Designing a minibinder against a DUF2577 protein

An exposed strand poses a double chemical problem for a binder. Its backbone amides and carbonyls need partners at the right spacing, while its side chains, here a mixture of aliphatic and polar groups, need compatible neighbours once water is displaced. The site in this run was such a strand, with adjoining loops and a piece of helix, on a DUF2577 domain-containing protein from Butyricicoccus.

Target sequence: MDNTYSGLAAAMNPRADPTDGFAIGFVTALAPLTVQMGDQTYYGDEITVARQLIERTEEVTPVSWQTSPQTCTASHAHDIPQNRVQLIIHSPLRTGQRVLILPKADQQSIYLVDILP

Starting 92-residue minibinder: SSRGYAIEIRLLDPESEEEKENFSEMMRQIAEENSKKVFKTPDGEEVRLEDLGIDVYENTVVLEAEDASRRSLERLLAAADFLLQLLEELNQ

Predicted starting complex, target first:
């Protein structure tokens, strides 16, 4: 294994920027997801995308909405009608967006953390 | 098409084109009649449907946000919950 870089150590560098090793990238394609950071380009499986940025499908119940475990205490959707509906939360990722990136230790992959304004 | 989050409310397994049309007409009517009613996000922010991008077609309601912030996603989720609550009340 020749790619044991410390991406977390780089992210902890206090002089890199206010976010300590986070970087800015640009989305250049979606199929596959492609991000450019300076002269580096990352594709598909090289990118670990934060959960809120990927497409999700939820059944309409209190349980289907949760990002953390919840009981069926969200009463509004507890009584599911006979024609159950589905919620689809679409990814907000678009070509041309500025994104917040955290390079991984192997320097061959990244976390895509959020979309920047 | 949007520059942010989008949520679809989709009717599962419609039995006919008529059922799709009934769903879309009903949801359109609900959204229009209640466009000015106030509902709240979990953080207590007041929202109205008229402040959101809503489109209804076939068996789907589409809610669109202007950006990809967590606040905008929470507003869309609250709106979806509000619409589904209204739909449930009509089925009584």
């Amino acid at each position: 294994m020749d790619n044991t870089y410390s991406g977390l150590a780089a992210a902890m560098n206090p002089r890199a920027d206010p976010t300590d090793g986070f970087a800015i990238g640009f989305v250049t394609a979606l199929a596959p997801l492609t991000v450019q950071m300076g002269d580096q380009t990352y594709y598909g499986d090289e990118i670990t995308v934060a959960r809120q940025l990927i497409e999700r499908t939820e059944e309409v119940t209190p349980v289907s909405w949760q990002t953390s475990p919840q009981t069926c205490t969200a009463s509004h959707a507890h009584d599911i009608p006979q024609n159950r509906v589905q919620l689809i939360i679409h990814s907000p990722l678009r070509t041309g967006q500025r994104v917040l990136i955290l390079p991984k230790a192997d320097q061959q992959s990244i976390y895509l953390v959020d979309i920047l304004p | 098409s949007s520059r942010g989050y989008a949520i679809e409310i989709r009717l599962l397994d419609p039995e006919s084109e008529e059922e799709k049309e009934n769903f879309s007409e009903m949801m359109r009517q609900i959204a229009e009649e209640n466009s000015k009613k106030v509902f709240k996000t979990p953080d207590g922010e007041e929202v109205r449907l008229e402040d959101l991008g809503i489109d209804v077609y076939e068996n789907t309601v589409v809610l669109e946000a202007e950006d990809a912030s967590r606040r905008s996603l929470e507003r869309l989720l609250a709106a979806a919950d509000f619409l589904l609550q209204l739909l449930e009340e009509l089925n009584q």

Nothing was measured experimentally; all structures and binding effects were computational predictions.

In the starting model, the binder's first strand lay alongside the target strand, with binder A6, E8, R10 and the loop residue L12 making backbone hydrogen bonds to target H90, I88, Q86 and R84, respectively. From the binder's second helix, L77 rested against target I89 and L84 against target V60. A script chose the substitutions, and each design was built on, and compared with, the best design so far.

The first design combined I9V and E19N and was, by the model, about as likely to bind as the start. In a shifted pose, binder V9 settled against target L87, which the isoleucine had only brushed, and binder N19 grazed target N83. Neither substitution was kept.

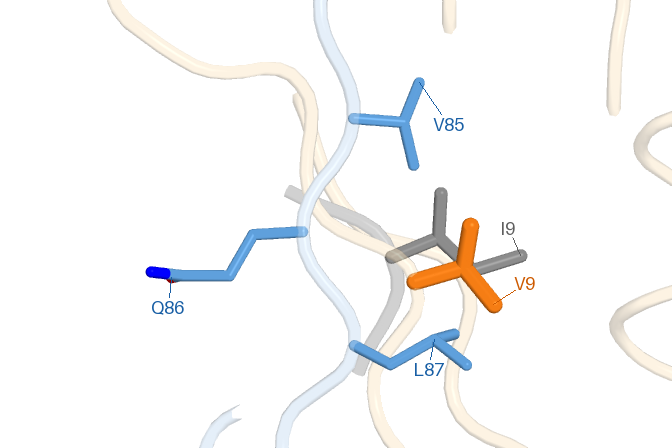
I9V beside target V85, Q86 and L87, with the old side chain in gray, the new one in orange and target residues in blue. Throughout, dashed lines are the polar contacts of just the one model drawn; the text goes by what most predictions agree on, which may be fewer bonds.

A6V with E18A made binding more likely in the model, and this became the best design so far. Binder V6 kept alanine's backbone bond and contact with target H90, position 18 had no steady contact either way, and binder Y5 stopped leaning on target Q52. Valine's preference for strands may have helped, but the contacts did not explain the gain, and neither substitution was tested alone.

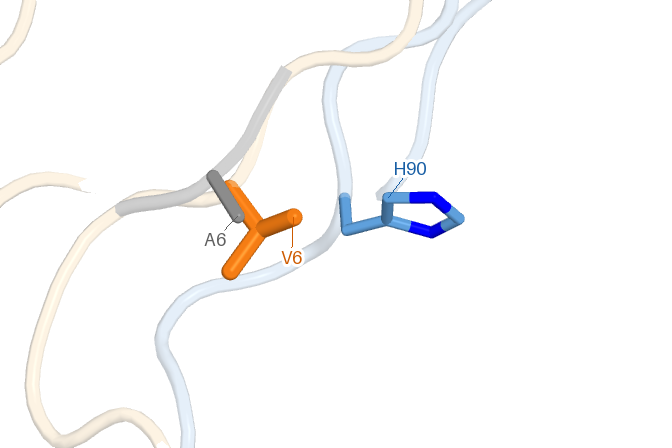
A6V beside target H90, with the old binder laid onto the new pose.

The design carrying I7L, E8L and E25D was predicted to be far less likely to bind. The pose moved, and binder L7 held target I89 but lost target L87. Binder L8 preserved the backbone pairing but could not replace glutamate's hydrogen bond to target H90. Since binder position 25 had no steady contact, the strand substitutions were the likelier cause.

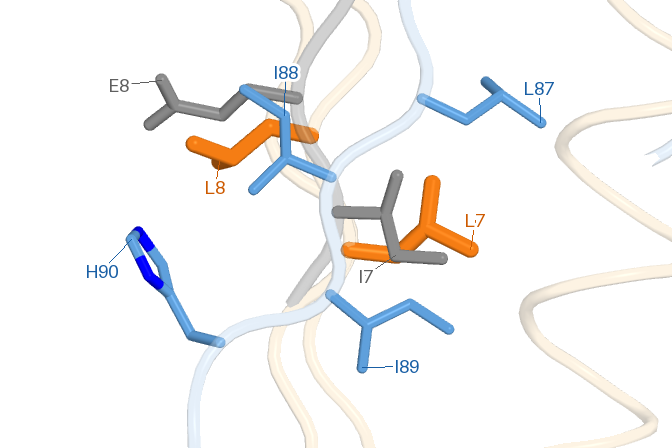
I7L and E8L with target L87, I88, I89 and H90.

Predicted binding was about unchanged by L12V, Q29K and L86F, which were set aside. Binder V12 lost some hydrogen bonding to target R84 but stayed paired with its backbone and in contact with target Q86. The other substitutions removed only glancing contacts with target H76 and Q70.

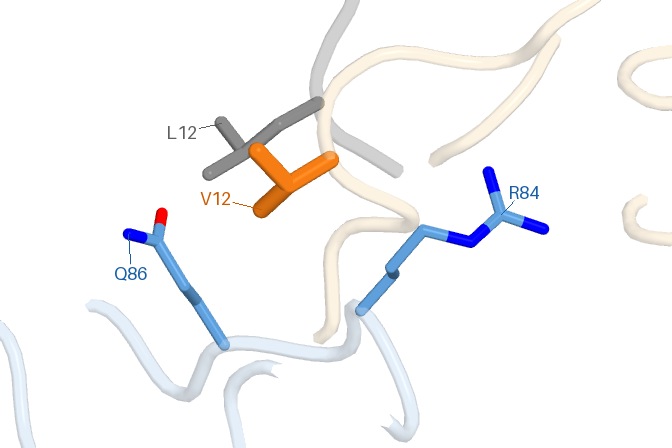
L12V next to target R84 and Q86.

D81R and L87F left the modelled chance of binding much the same. Binder R81 newly reached target V60, and binder F87 met target I80, whereas the leucine had skimmed target Q82 and V85. The added packing brought no evident benefit and was not carried forward.

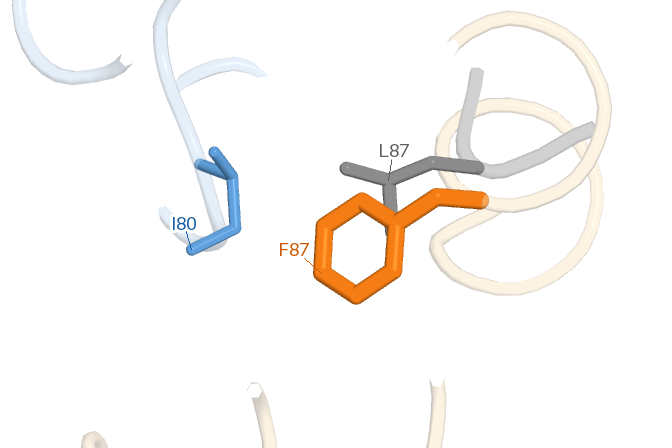
Binder L87F near target I80, with the old binder overlaid on the new pose.

With G4A, E8P and L77A, the design was far less likely to bind, by the model. It could not be placed reliably, so its contacts were unknown. Previously, binder G4 had bonded to target R94, E8 to target I88 and H90, and L77 had covered target I89. Proline lacks an amide hydrogen and plausibly broke the strand pairing, though either alanine could have contributed.

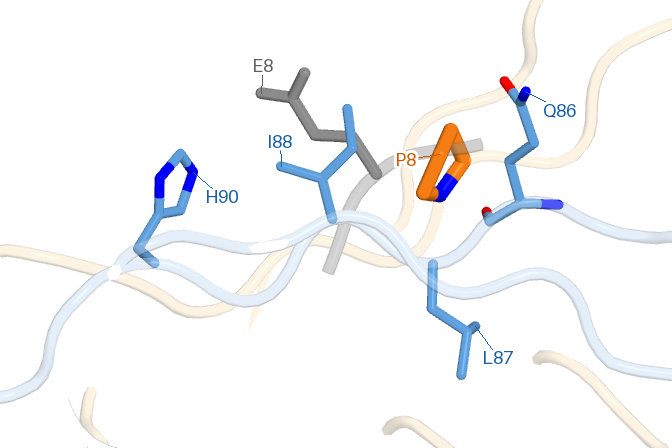
E8P with target Q86, L87, I88 and H90.

R10A, M26R and L86V made no real difference to the prediction and were not kept. Binder A10 gave up arginine's contact with target I88 but retained the backbone bond to target Q86, suggesting that this side chain was dispensable. Binder R26 lay against target I80 as methionine had, and V86 lost a faint contact with target Q70.

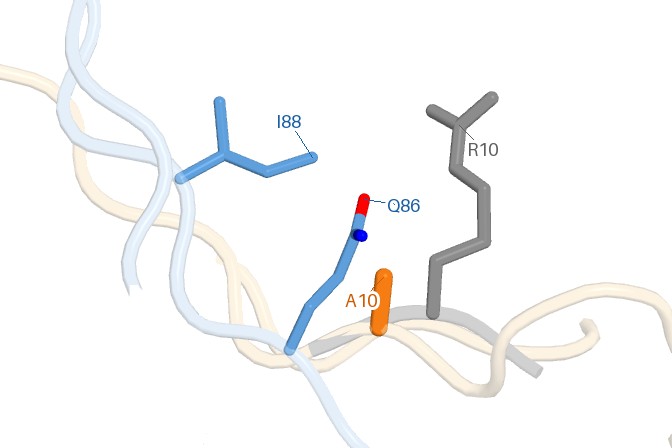
R10A beside target Q86 and I88.

Pairing V6Y with N34Y lowered the predicted likelihood of binding. Binder Y6 still bonded to and touched target H90, and position 34 stayed out of the interface, but the pose shifted. The ring may have been too bulky, although no lost contact showed this.

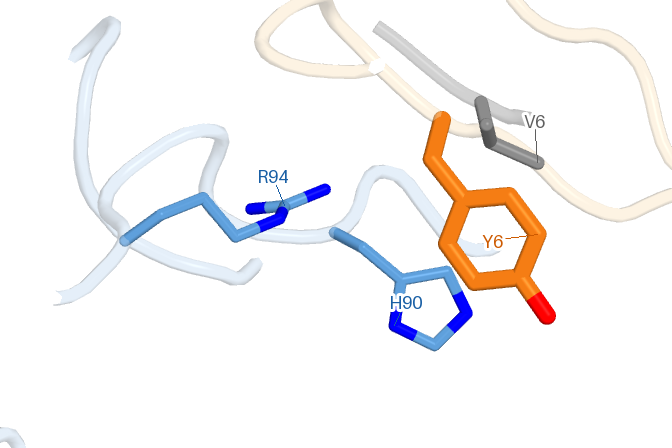
V6Y with target H90 and R94.

The model rated I7V, N22A and E25Q about level with the best design so far, which stood. Binder V7 contacted both target L87 and I89, as isoleucine had and leucine had not, hinting that beta branching suited this position. Binder A22 only grazed target T67, and Q25 found no partner.

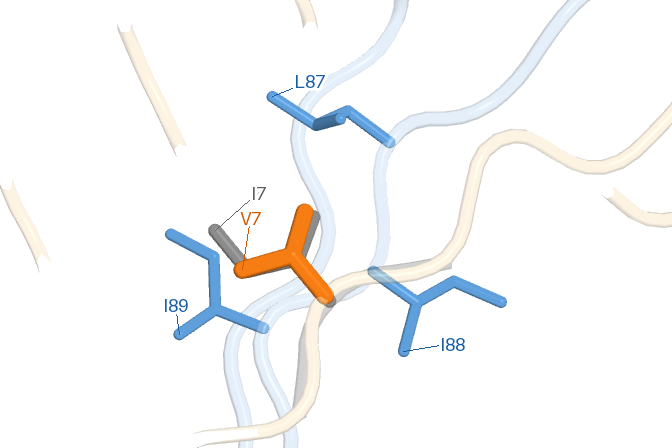
I7V against target L87, I88 and I89, with the old binder laid onto the new pose.

E19Y and L73E gave a design less likely to bind, according to the model. Binder Y19 traded a salt bridge with target R84 for packing against target T67 and I80 and a hydrogen bond to target N83. Binder E73 formed a salt bridge with target R56, which leucine had scarcely reached. As the pose shifted, binder L11 and L12 also lost interactions with target R84, so a looser hold on that arginine may have outweighed the gains.

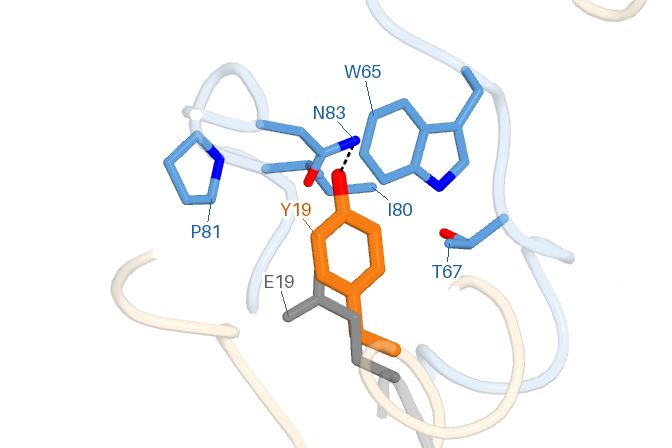
E19Y among target W65, T67, I80, P81 and N83, with the old binder overlaid on the new pose.

After E15I, E25P and E89D, the computed prospect of binding was about the same, and none was retained. Binder E15 had only brushed target R84, and no new side chain made steady contact. Binder L12 lost some bonding to that arginine without apparent cost.

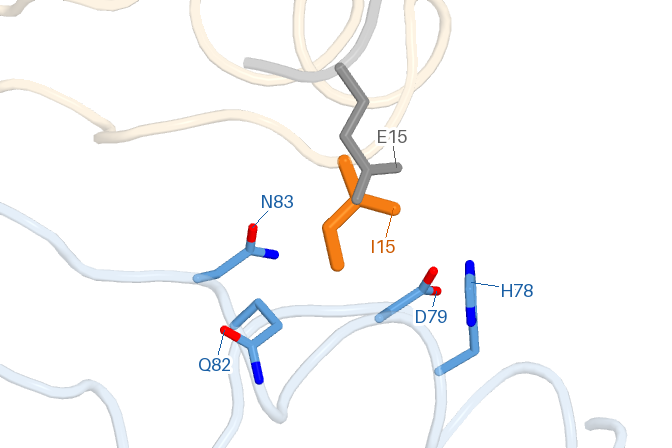
E15I with target H78, D79, Q82 and N83, the old binder laid onto the new pose.

V6Y, this time with E25K and L90Y, made binding less likely in the model. Binder Y6 kept its interactions with target H90, K25 made none, and Y90 lost leucine's marginal contacts with target A74 and A77. Both designs containing V6Y thus shifted and fared worse, implicating the tyrosine without isolating it.

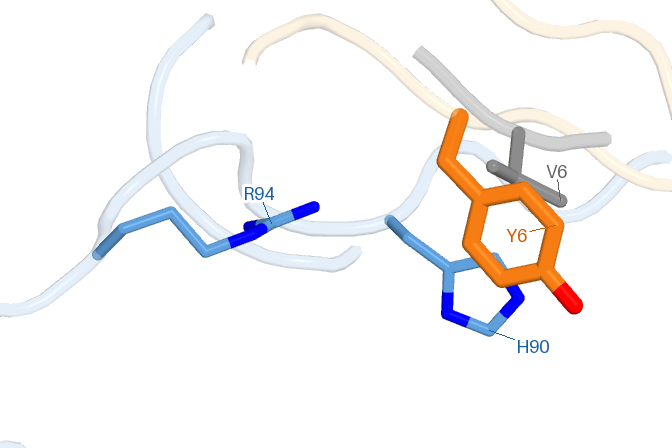
V6Y beside target H90 and R94.

A design with I9R, A80S and E89L was predicted to be neither more nor less likely to bind, and was dropped. Binder R9 lay more fully against target V85 and L87 than isoleucine had, presumably using its aliphatic stem, while binder R10 lost target I88. Binder S80 and L89 made only fringe contacts.

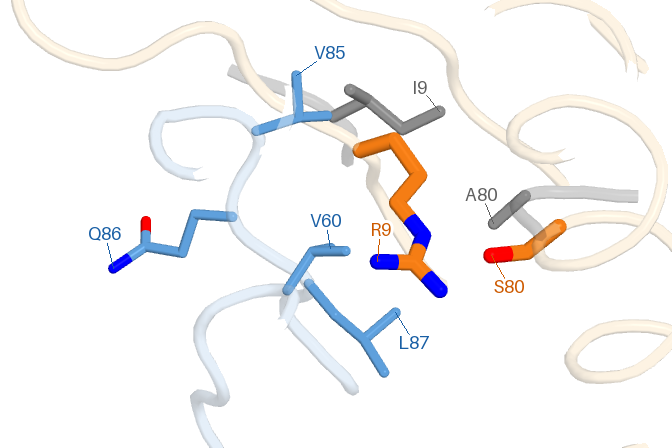
I9R and A80S with target V60, V85, Q86 and L87.

Y5R, E25R and Q29R raised the modelled likelihood of binding and joined A6V and E18A in the best design so far. Binder R5 kept tyrosine's contact with target P92 and its bond to the backbone of target Q52, and added a hydrogen bond to that glutamine's side chain. In the adjusted pose, binder E8, I9 and R70 gained packing against target I88, L87 and Q52, respectively, while binder G4 and A68 let go of target R94 and P92. Binder R25 and R29 had no steady contacts, making R5 the most direct explanation, though effects on charge or helix stability remained possible.

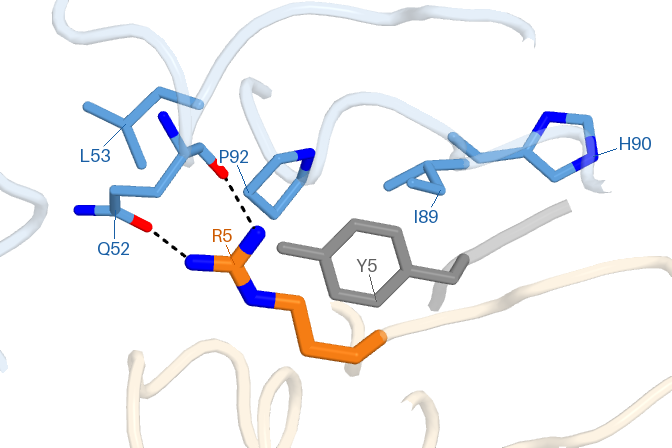
Y5R among target Q52, L53, I89, H90 and P92.

Adding D81R and Q85N left the design about as likely to bind in the model, so neither stayed. These second-helix positions had no steady contact before or after, although binder L87 lost touch with target W65.

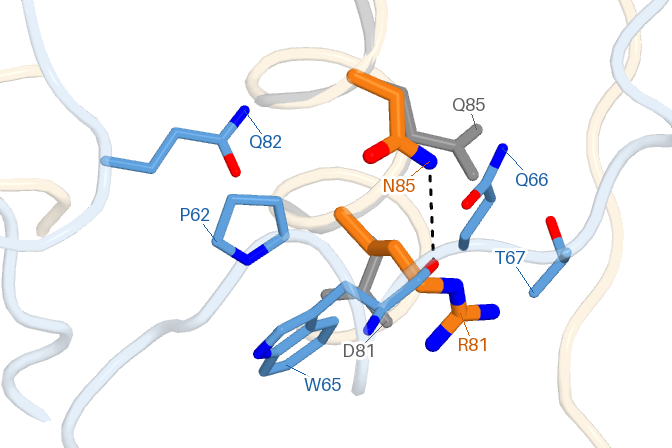
D81R and Q85N with target P62, W65, Q66, T67 and Q82, the old binder overlaid on the new pose.

L11Y with S24I had no appreciable effect on predicted binding and was not adopted. Binder Y11 reached target P81, whereas leucine had skirted target R84 and V85, and position 24 remained uninvolved. Packing lost at target I88 and W65 may have offset the gain.

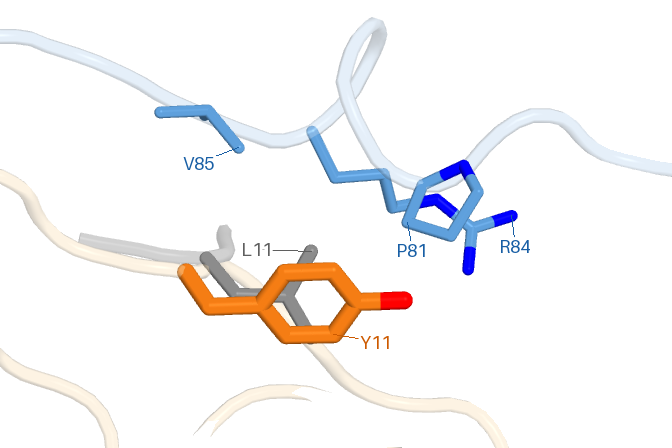
L11Y near target P81, R84 and V85.

The combination of E8F, R10N and Q92H was far less likely to bind, by the model. Binder F8 kept the backbone pairing and packing but lost the hydrogen bond to target H90. Binder N10 lost contact with target I88, and H92 made none. Because R10A had shed the same contact harmlessly, suspicion fell on the missing glutamate.

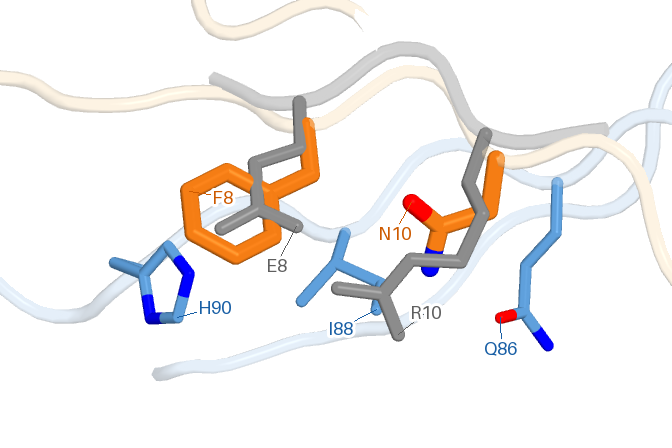
E8F and R10N beside target Q86, I88 and H90.

R3Q, L12Y and R70Q reduced the computed chance of binding. Binder Y12 stayed paired with target R84 but lost the packing against it that leucine and valine had both supplied. Binder Q70, R5 and L73 all loosened their hold on target Q52, while position 3 still only grazed target R94. Either weakened patch could have been responsible.

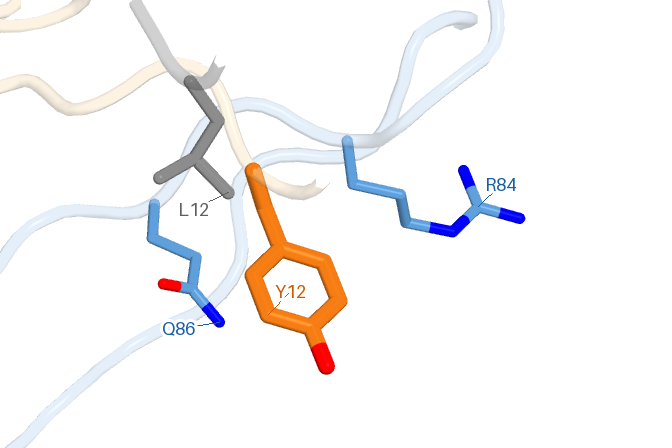
L12Y with target R84 and Q86.

The best design overall carried Y5R, A6V, E18A, E25R and Q29R. It was predicted to be more likely to bind than the start, with a confidently modelled interface.

Final sequence: SSRGRVIEIRLLDPESEAEKENFSRMMRRIAEENSKKVFKTPDGEEVRLEDLGIDVYENTVVLEAEDASRRSLERLLAAADFLLQLLEELNQ

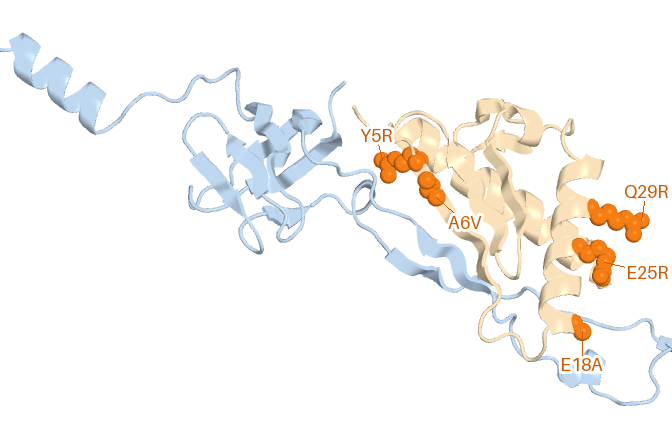
The final complex, with the target in pale blue, the binder in pale orange and side chains that differ from the start as orange spheres.

The predictions favored a binder whose positions 6, 8, 10 and 12 paired with the target backbone from H90 to R84. Along that binder segment, they favored valine over tyrosine at 6, a beta-branched side chain at 7 for target L87 and I89, glutamate at 8 to hydrogen-bond with target H90, and an aliphatic residue at 12. Positions 9 to 11 were more permissive. At the ends, the preferred design held target Q52 with binder R5, R70 and L73, and target R84 with a salt bridge from binder E19. Hydrophobic helix residues, binder F23, M26, L77, A80, L84 and L87, covered target V60, W65, L87 and I89.

The clearest thing to avoid was replacing binder E8 with a hydrophobic residue or proline, since every such design fell sharply in the model. Designs with tyrosine at binder 6, 12 or 19 were also disfavored, and extra peripheral packing offered little. Because substitutions always came in groups, these preferences remained inferences from the predictions.